A single tyrosine, set in a helix among aliphatic and polar neighbours, is the only aromatic residue of this site on a transcriptional regulator from Ferrovum. The binder is a 118-residue nanobody, numbered sequentially rather than by an antibody scheme. All structures are computed, and every statement about binding is a prediction drawn from a modelled interface, not a measurement.

Target: MKPILLAYLRTLSVSQKDELAHACNTSIGYIRKACSKGQLLSPERCVLIEQISQGVVTRKDLRPDDWHLIWPEKKQDWSMPLTQGSTN

Starting design: QVQLVESGGGLVQAGGSLRLSCAASGSTSSLSMWGWYRQAPGKQRDFLAVIFSNGDSLYADSVKGRFTISRDNAKNTAYLQMNSLKVEDTAVYYCAALPSGSTTRWYWGQGTQVTVSS

Backbone model:
């Protein structure tokens, strides 16, 4: 777990937290438990949280030790926090 | 519906400063978050900074210490103060805002070009 996920969640209302959890196919209780127990969220949920938060919380933030094993294509972007090139 | 308009972009020499503004219109007065992002040609849109409703802010490592996000709720406006600009900061800068009560309904501005010359 990452302090940035907790900081992000802390700013959300109850309804915003529920919407986030629903979009990630889980519950806010599960996400909070994972944060407090230091459990990793699944790779799919990491991607969804990154997308929903518009990059405030990234998949690297959520899985700092193994993100490069799960998403090896992103290693080329790591040294300069630039992601793969795309237009809107 | 919320419309966001960025302003303050332009051409600046390396080492210089710019202040970007993002004004919201047609909106409720209730925006929970503001964010700033940028996109260089051929690259993905990158997160730079966010300011939350409680006044806390977070920054990408690439801009910490150089960029400062702020908000003026009375004016429905967010700002990005950019100091010590580098050529690699050249990009289109976008503001984004999230209404209170939503986690997924981000609104985006049209973007403003910032070009840093050496």

At the start, the binder's Met33 in CDR1 rests on the target's Tyr8, while CDR2 covers target Ile4, Thr11 and Val56. The framework meets the target's Gln54 to Val56 loop, and CDR3 reaches target Gln16, Glu19 and Ile52. This design is the current lead at the outset, and each candidate swaps binder residues in the lead of the moment.

## Candidate 1

Pro99Val, Gly101His and Ser102Met, all in CDR3, are together predicted to impair binding. In the lead, the backbone of Ser102 hydrogen bonds to target Gln16, while Pro99 and Gly101 only graze that region. The candidate has no reliable pose, so the loss cannot be traced to a particular swap.

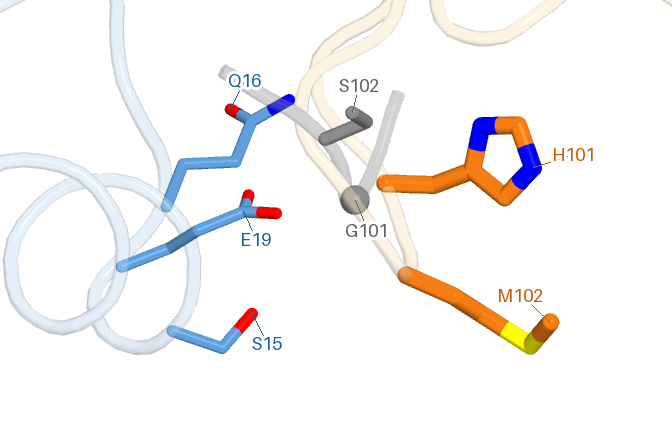
Gly101His and Ser102Met near target Ser15, Gln16 and Glu19, with old side chains in gray, new ones in orange and target residues in blue. Throughout, dashed lines are the polar contacts of just the one model drawn; only those that persist from model to model count as bonds in the text.

## Candidate 2

With Ser32Tyr in CDR1, Ser53Leu in CDR2 and Ser100Leu in CDR3, predicted binding is reduced. The binder's Ser32 and Ser100 lightly touch target Gln16, and its Ser53 has no steady partner. Larger, more hydrophobic side chains may fit poorly here, but the modelled placement is too uncertain to tell.

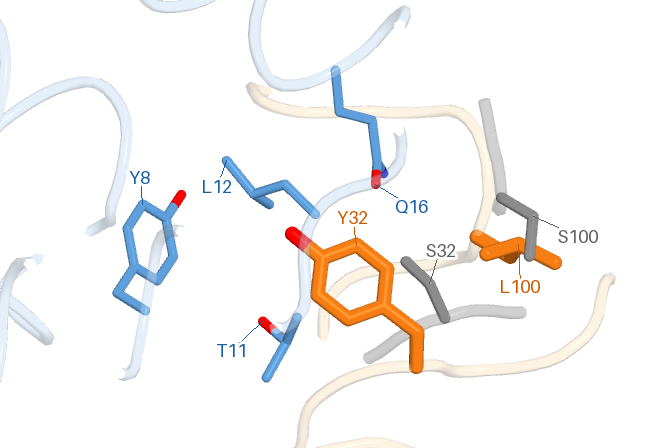
Ser32Tyr and Ser100Leu with target Tyr8, Thr11, Leu12 and Gln16.

## Candidate 3

Gly101Asn in CDR3 is expected to give a stronger binder. Glycine brushes target Ser15, Gln16 and Glu19, asparagine brushes just Gln16 and Glu19, and the binder's Leu58 loses its packing on target Ile4. These contacts do not explain the gain, although replacing a flexible glycine may steady the loop. The candidate becomes the current lead.

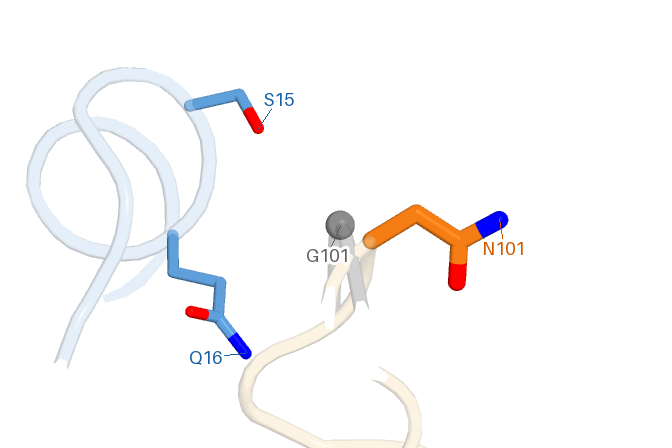
Gly101Asn beside target Ser15 and Gln16.

## Candidate 4

Leu58Ile in CDR2 leaves predicted binding essentially unchanged. Both isomers make only glancing contact with target Ile4 and Val56, so moving the side-chain branch appears to matter little. Leu58 stays.

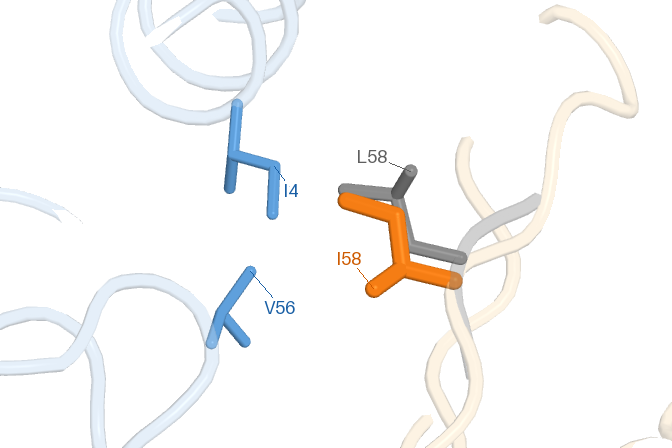
Leu58Ile beside target Ile4 and Val56.

## Candidate 5

For the CDR3 swaps Leu98Tyr, Ser100Thr and Thr103Ile, the predicted effect is strongly negative. Tyr98 trades a faint contact with target Gln16 for a hydrogen bond to the backbone of target Ile52, and Ile103 packs against target Gln16, Glu19, Leu20 and Ile52. However, the lead's backbone hydrogen bonds from Ser100 to target Ser13 and Gln16, and from Thr103 to target Glu19, disappear. The added contacts probably cannot make up for that anchoring.

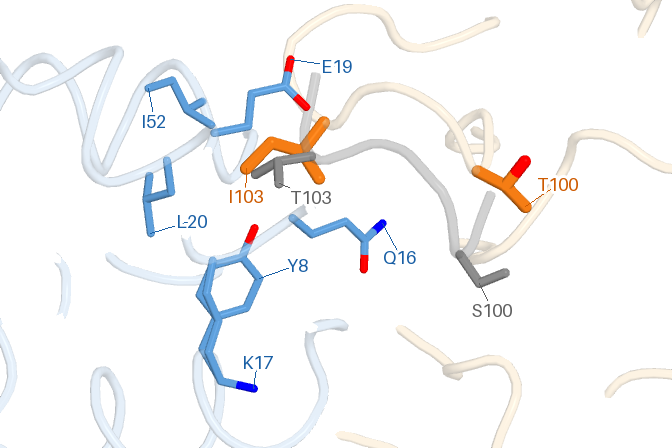
Thr103Ile and Ser100Thr with target Gln16, Glu19, Leu20 and Ile52.

## Candidate 6

Ser102Phe in CDR3 is expected to make a much weaker binder. Serine's backbone hydrogen bonds to target Gln16, whereas the phenylalanine variant cannot be placed with confidence. A bulky ring plausibly keeps the loop from settling against this polar stretch of the target.

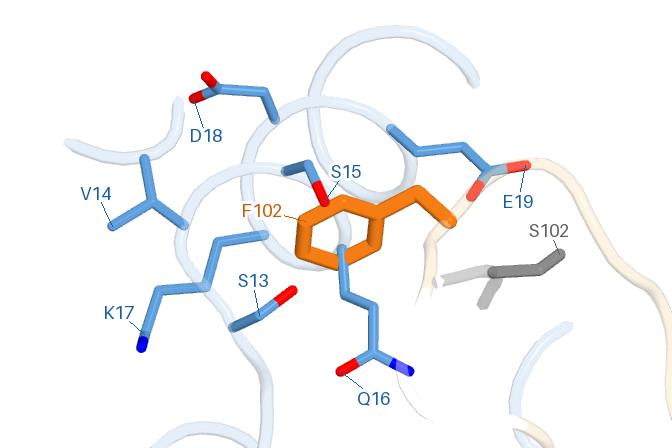
Ser102Phe laid onto the earlier design's pose, beside target Ser13 through Glu19.

## Candidate 7

The combination of Ser32Asn in CDR1, Asp56Glu in CDR2 and Thr103Val in CDR3 is predicted to improve binding. Asn32 hydrogen bonds to the backbone of target Thr11, where serine only skimmed target Gln16. Glu56 forms a salt bridge with target Arg10, which the shorter aspartate does not make.

Val103 is close to threonine in shape but has a methyl in place of the hydroxyl. It keeps the backbone bond and packing with target Glu19 and adds hydrophobic contact with target Leu12, Leu20 and Ile52. The binder's Phe52 also gains packing on target Ala7. Any of the swaps could contribute, and all three pass into the current lead.

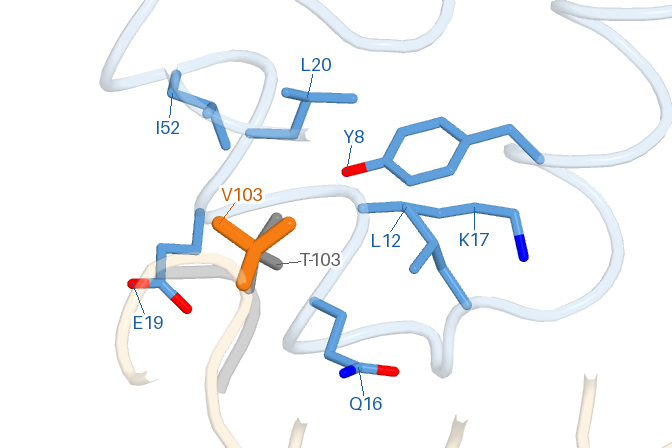
Thr103Val among target Leu12, Glu19, Leu20 and Ile52.

## Candidate 8

Phe52His and Leu58Ser in CDR2, with Leu98Ile in CDR3, yield a design far inferior by the score. The lead's Phe52 lies across target Ala7, Tyr8, Thr11 and Val56, while its Leu58 and Leu98 make only marginal contact. No dependable pose emerges. A polar histidine on that largely nonpolar patch is a likely cause, though it is not tested alone.

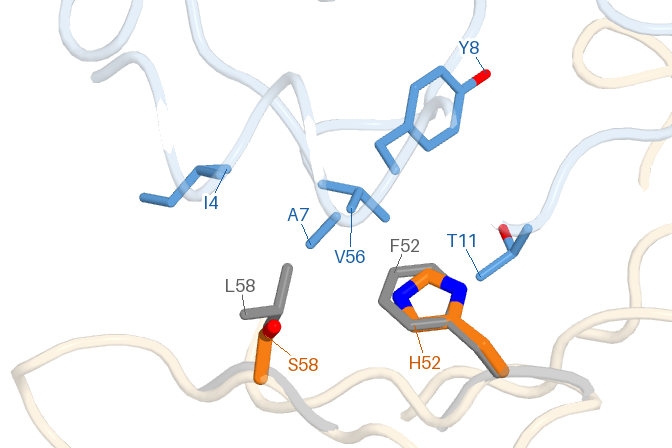
Phe52His and Leu58Ser laid onto the earlier design's pose, with target Ile4, Ala7, Tyr8, Thr11 and Val56.

## Candidate 9

When Met33Leu in CDR1 joins Pro99Thr and Ser100Lys in CDR3, predicted binding is reduced. Leucine loses methionine's packing on target Tyr8, perhaps for lack of reach. Thr99 preserves proline's backbone bond to target Gln16, while Lys100 keeps the backbone bond to target Ser13 but drops the one to Gln16. A new hydrogen bond from the binder's Asn32 to Gln16 does not appear to compensate.

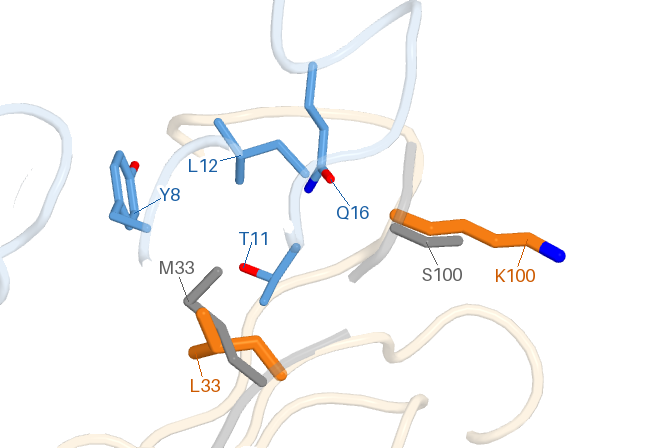
Ser100Lys and Met33Leu with target Tyr8, Thr11, Leu12 and Gln16.

## Candidate 10

Phe52Ile in CDR2, with Leu98Glu and Ser102Arg in CDR3, is predicted to impair binding severely. The pose shifts, and the binder's new isoleucine retains only target Thr11 from the patch that phenylalanine covers. Glu98 gains a hydrogen bond to target Tyr8, and Arg102 adds a salt bridge with target Glu19 while keeping its backbone bond to target Gln16. Lost ring packing and added bulk at binder position 102 may both outweigh these polar gains.

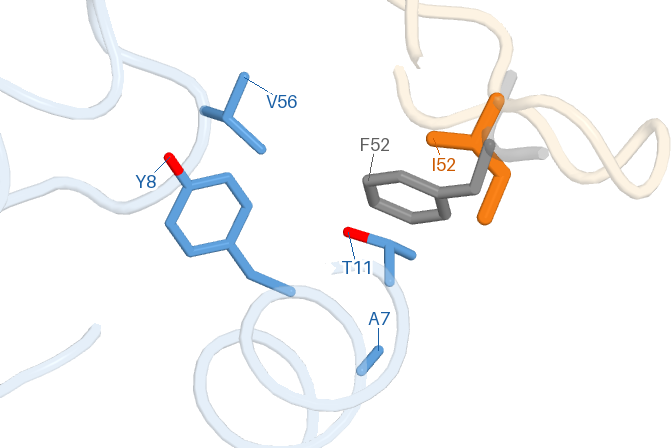
Phe52Ile with target Ala7, Tyr8, Thr11 and Val56.

## Candidate 11

Leu58Ile, now on the updated lead, has a roughly neutral predicted effect. Isoleucine packs on target Ile4, which leucine only grazes, but the binder's Trp106 loses its packing on target Ser53. The changes may offset each other, and Leu58 is retained.

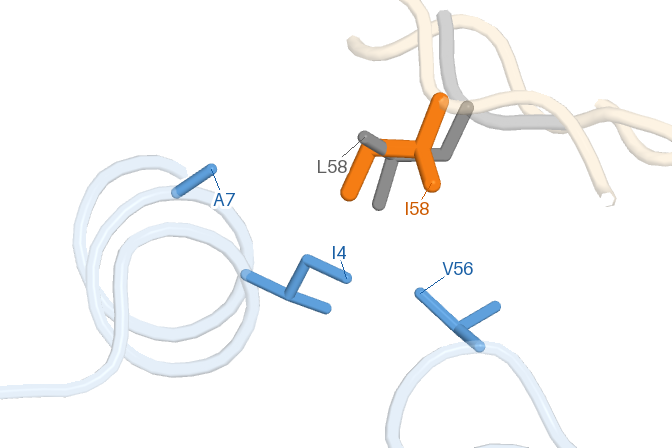
Leu58Ile near target Ile4, Ala7 and Val56.

## Candidate 12

Val103Tyr in CDR3 is expected to produce a weaker binder. Tyrosine covers the same target residues as valine, plus Gln16, but the pose moves. The binder loses its backbone bonds from position 103 to target Glu19 and from Pro99 and Ser102 to target Gln16. The ring seems too large to sit here without displacing the loop.

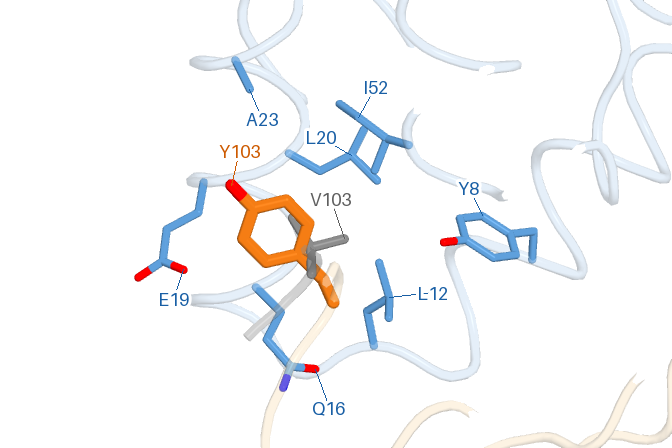
Val103Tyr among target Leu12, Gln16, Glu19, Leu20 and Ile52.

## Candidate 13

After Asn32Ile in CDR1 and Ser53Gly and Glu56Ser in CDR2, predicted binding is about the same. Ile32 replaces a hydrogen bond to the backbone of target Thr11 with packing on that residue. The binder's Met33 now packs there too, and its Gly53 makes slight contact. Ser56 gives up the salt bridge with target Arg10, so that bridge appears dispensable, at least alongside the added packing. The current lead stands.

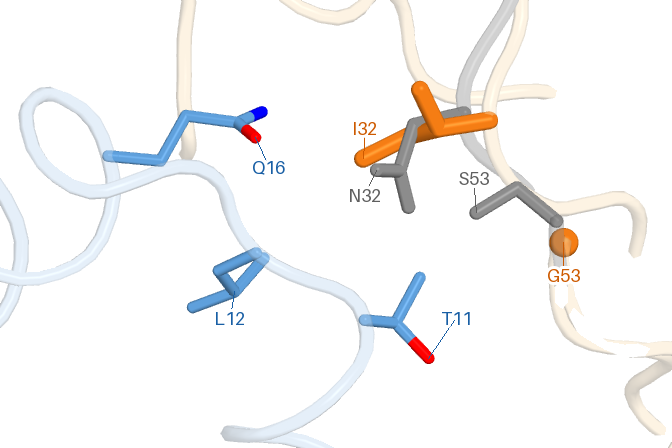
Asn32Ile and Ser53Gly near target Thr11, Leu12 and Gln16.

## Candidate 14

The predicted effect of Ser102Lys in CDR3 is strongly negative. The backbone bond to target Gln16 survives, but lysine forms no salt bridge with nearby target Glu19, and the binder's Phe52 loses its packing on target Ala7. These modest changes do not fully explain so large a drop. Together with the methionine, phenylalanine and arginine variants, the result suggests that this position needs a small side chain.

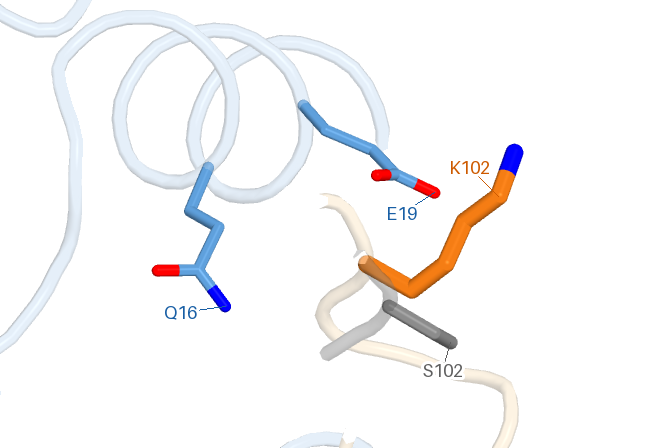
Ser102Lys beside target Gln16 and Glu19.

## Candidate 15

With Pro99Thr, Asn101Tyr and Arg105Leu in CDR3, predicted binding is improved. Thr99 keeps the backbone bond to target Gln16, Tyr101 only skims target Ser15, Gln16 and Glu19, and neither residue at binder position 105 has a steady partner.

The gains lie elsewhere. The binder's Asn32 adds hydrogen bonds to target Gln16 and, through its own backbone, to target Thr11. Its Ser102 gains one to target Glu19, although its Ser100 loses the backbone bond to Gln16. The swaps may act indirectly by adjusting how the loops sit, and all three are carried forward.

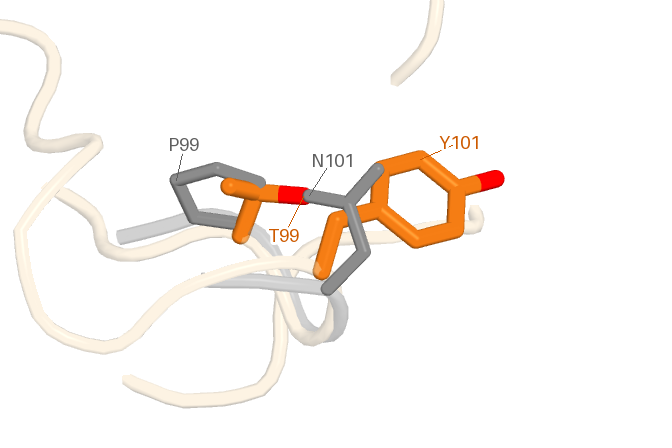
Asn101Tyr and Pro99Thr, with no target residue close enough to be drawn.

## Candidate 16

Val50Trp, Phe52Thr and Glu56Asp in CDR2 are expected to give a far weaker binder. Trp50 abandons valine's packing on target Val56 to pack against and hydrogen bond with target Thr11. Thr52 keeps only Thr11 of phenylalanine's partners, and Asp56 loses the salt bridge with target Arg10. The binder's Met33 also moves from target Tyr8 to Leu12, and its Asn32 loses its bonds to Thr11. Uncovering the patch around target Tyr8 and Val56 probably contributes, though no swap is isolated.

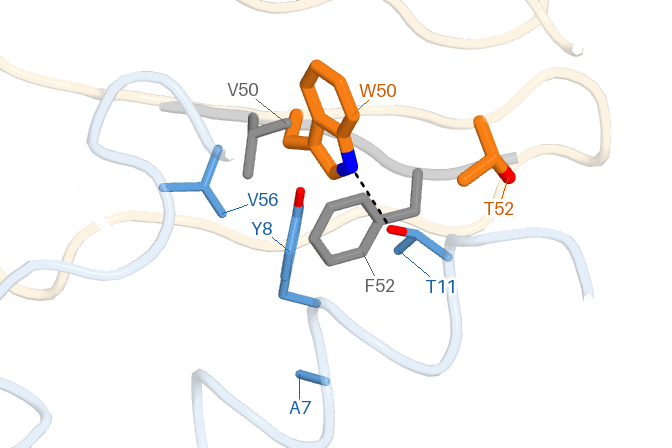
Phe52Thr and Val50Trp with target Ala7, Tyr8, Thr11 and Val56.

## Candidate 17

Trp106His in CDR3 is far inferior by the score. Histidine still packs on target Gln54, and the binder's Thr104 gains a hydrogen bond to target Glu19. However, the binder's Asn32 loses the bond from its backbone to target Thr11, and its Phe52 comes off target Ala7. These distant losses suggest that the larger indole helps seat the whole binder. Trp106 is kept.

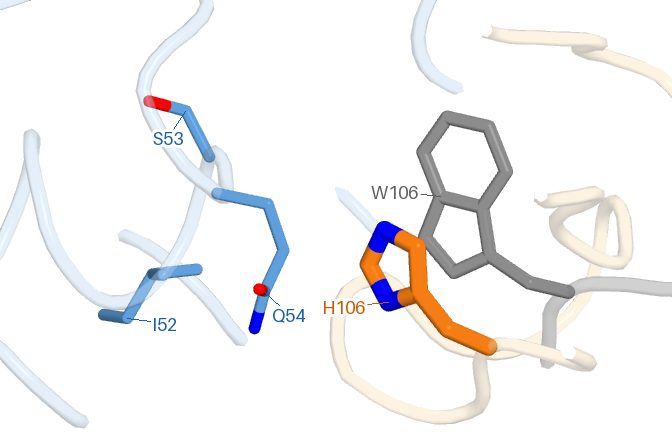
Trp106His beside target Ile52, Ser53 and Gln54.

## What the target wants

Candidate 15 is the best design overall. It differs from the start by Ser32Asn, Asp56Glu, Pro99Thr, Gly101Tyr, Thr103Val and Arg105Leu, has a confidently modelled interface, and is expected to be a much stronger binder.

Final design: QVQLVESGGGLVQAGGSLRLSCAASGSTSSLNMWGWYRQAPGKQRDFLAVIFSNGESLYADSVKGRFTISRDNAKNTAYLQMNSLKVEDTAVYYCAALTSYSVTLWYWGQGTQVTVSS

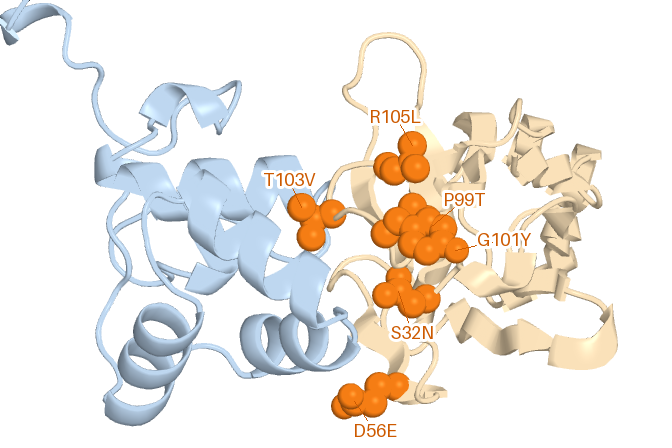
The whole final complex, with the target in pale blue, the binder in pale orange and the side chains that differ from the start as orange spheres.

The predictions favor nonpolar cover for target Ala7, Tyr8, Thr11 and Val56, supplied by the binder's Phe52, Met33 and Val50. Every candidate that replaces one of these fares worse, though always with other swaps present. At target Gln54 they favor the binder's large Trp106 over histidine. Framework residues Tyr37, Phe47 and Trp108 also cover that target loop but are never varied.

Along target Ser13, Gln16 and Glu19, the predictions favor a CDR3 held by backbone hydrogen bonds, with a small serine at binder position 102. A compact valine at binder position 103 suits the patch formed by target Leu12, Leu20 and Ile52. The binder's Asn32 and Glu56 offer useful-looking polar contacts with target Thr11 and Arg10 but appear replaceable, and binder position 58 accepts leucine or isoleucine.

The predictions disfavor long or bulky side chains at binder position 102, tyrosine at 103, and smaller residues at 52 or 106. They also disfavor gaining side-chain contacts at the cost of the backbone bonds that hold CDR3 against the target.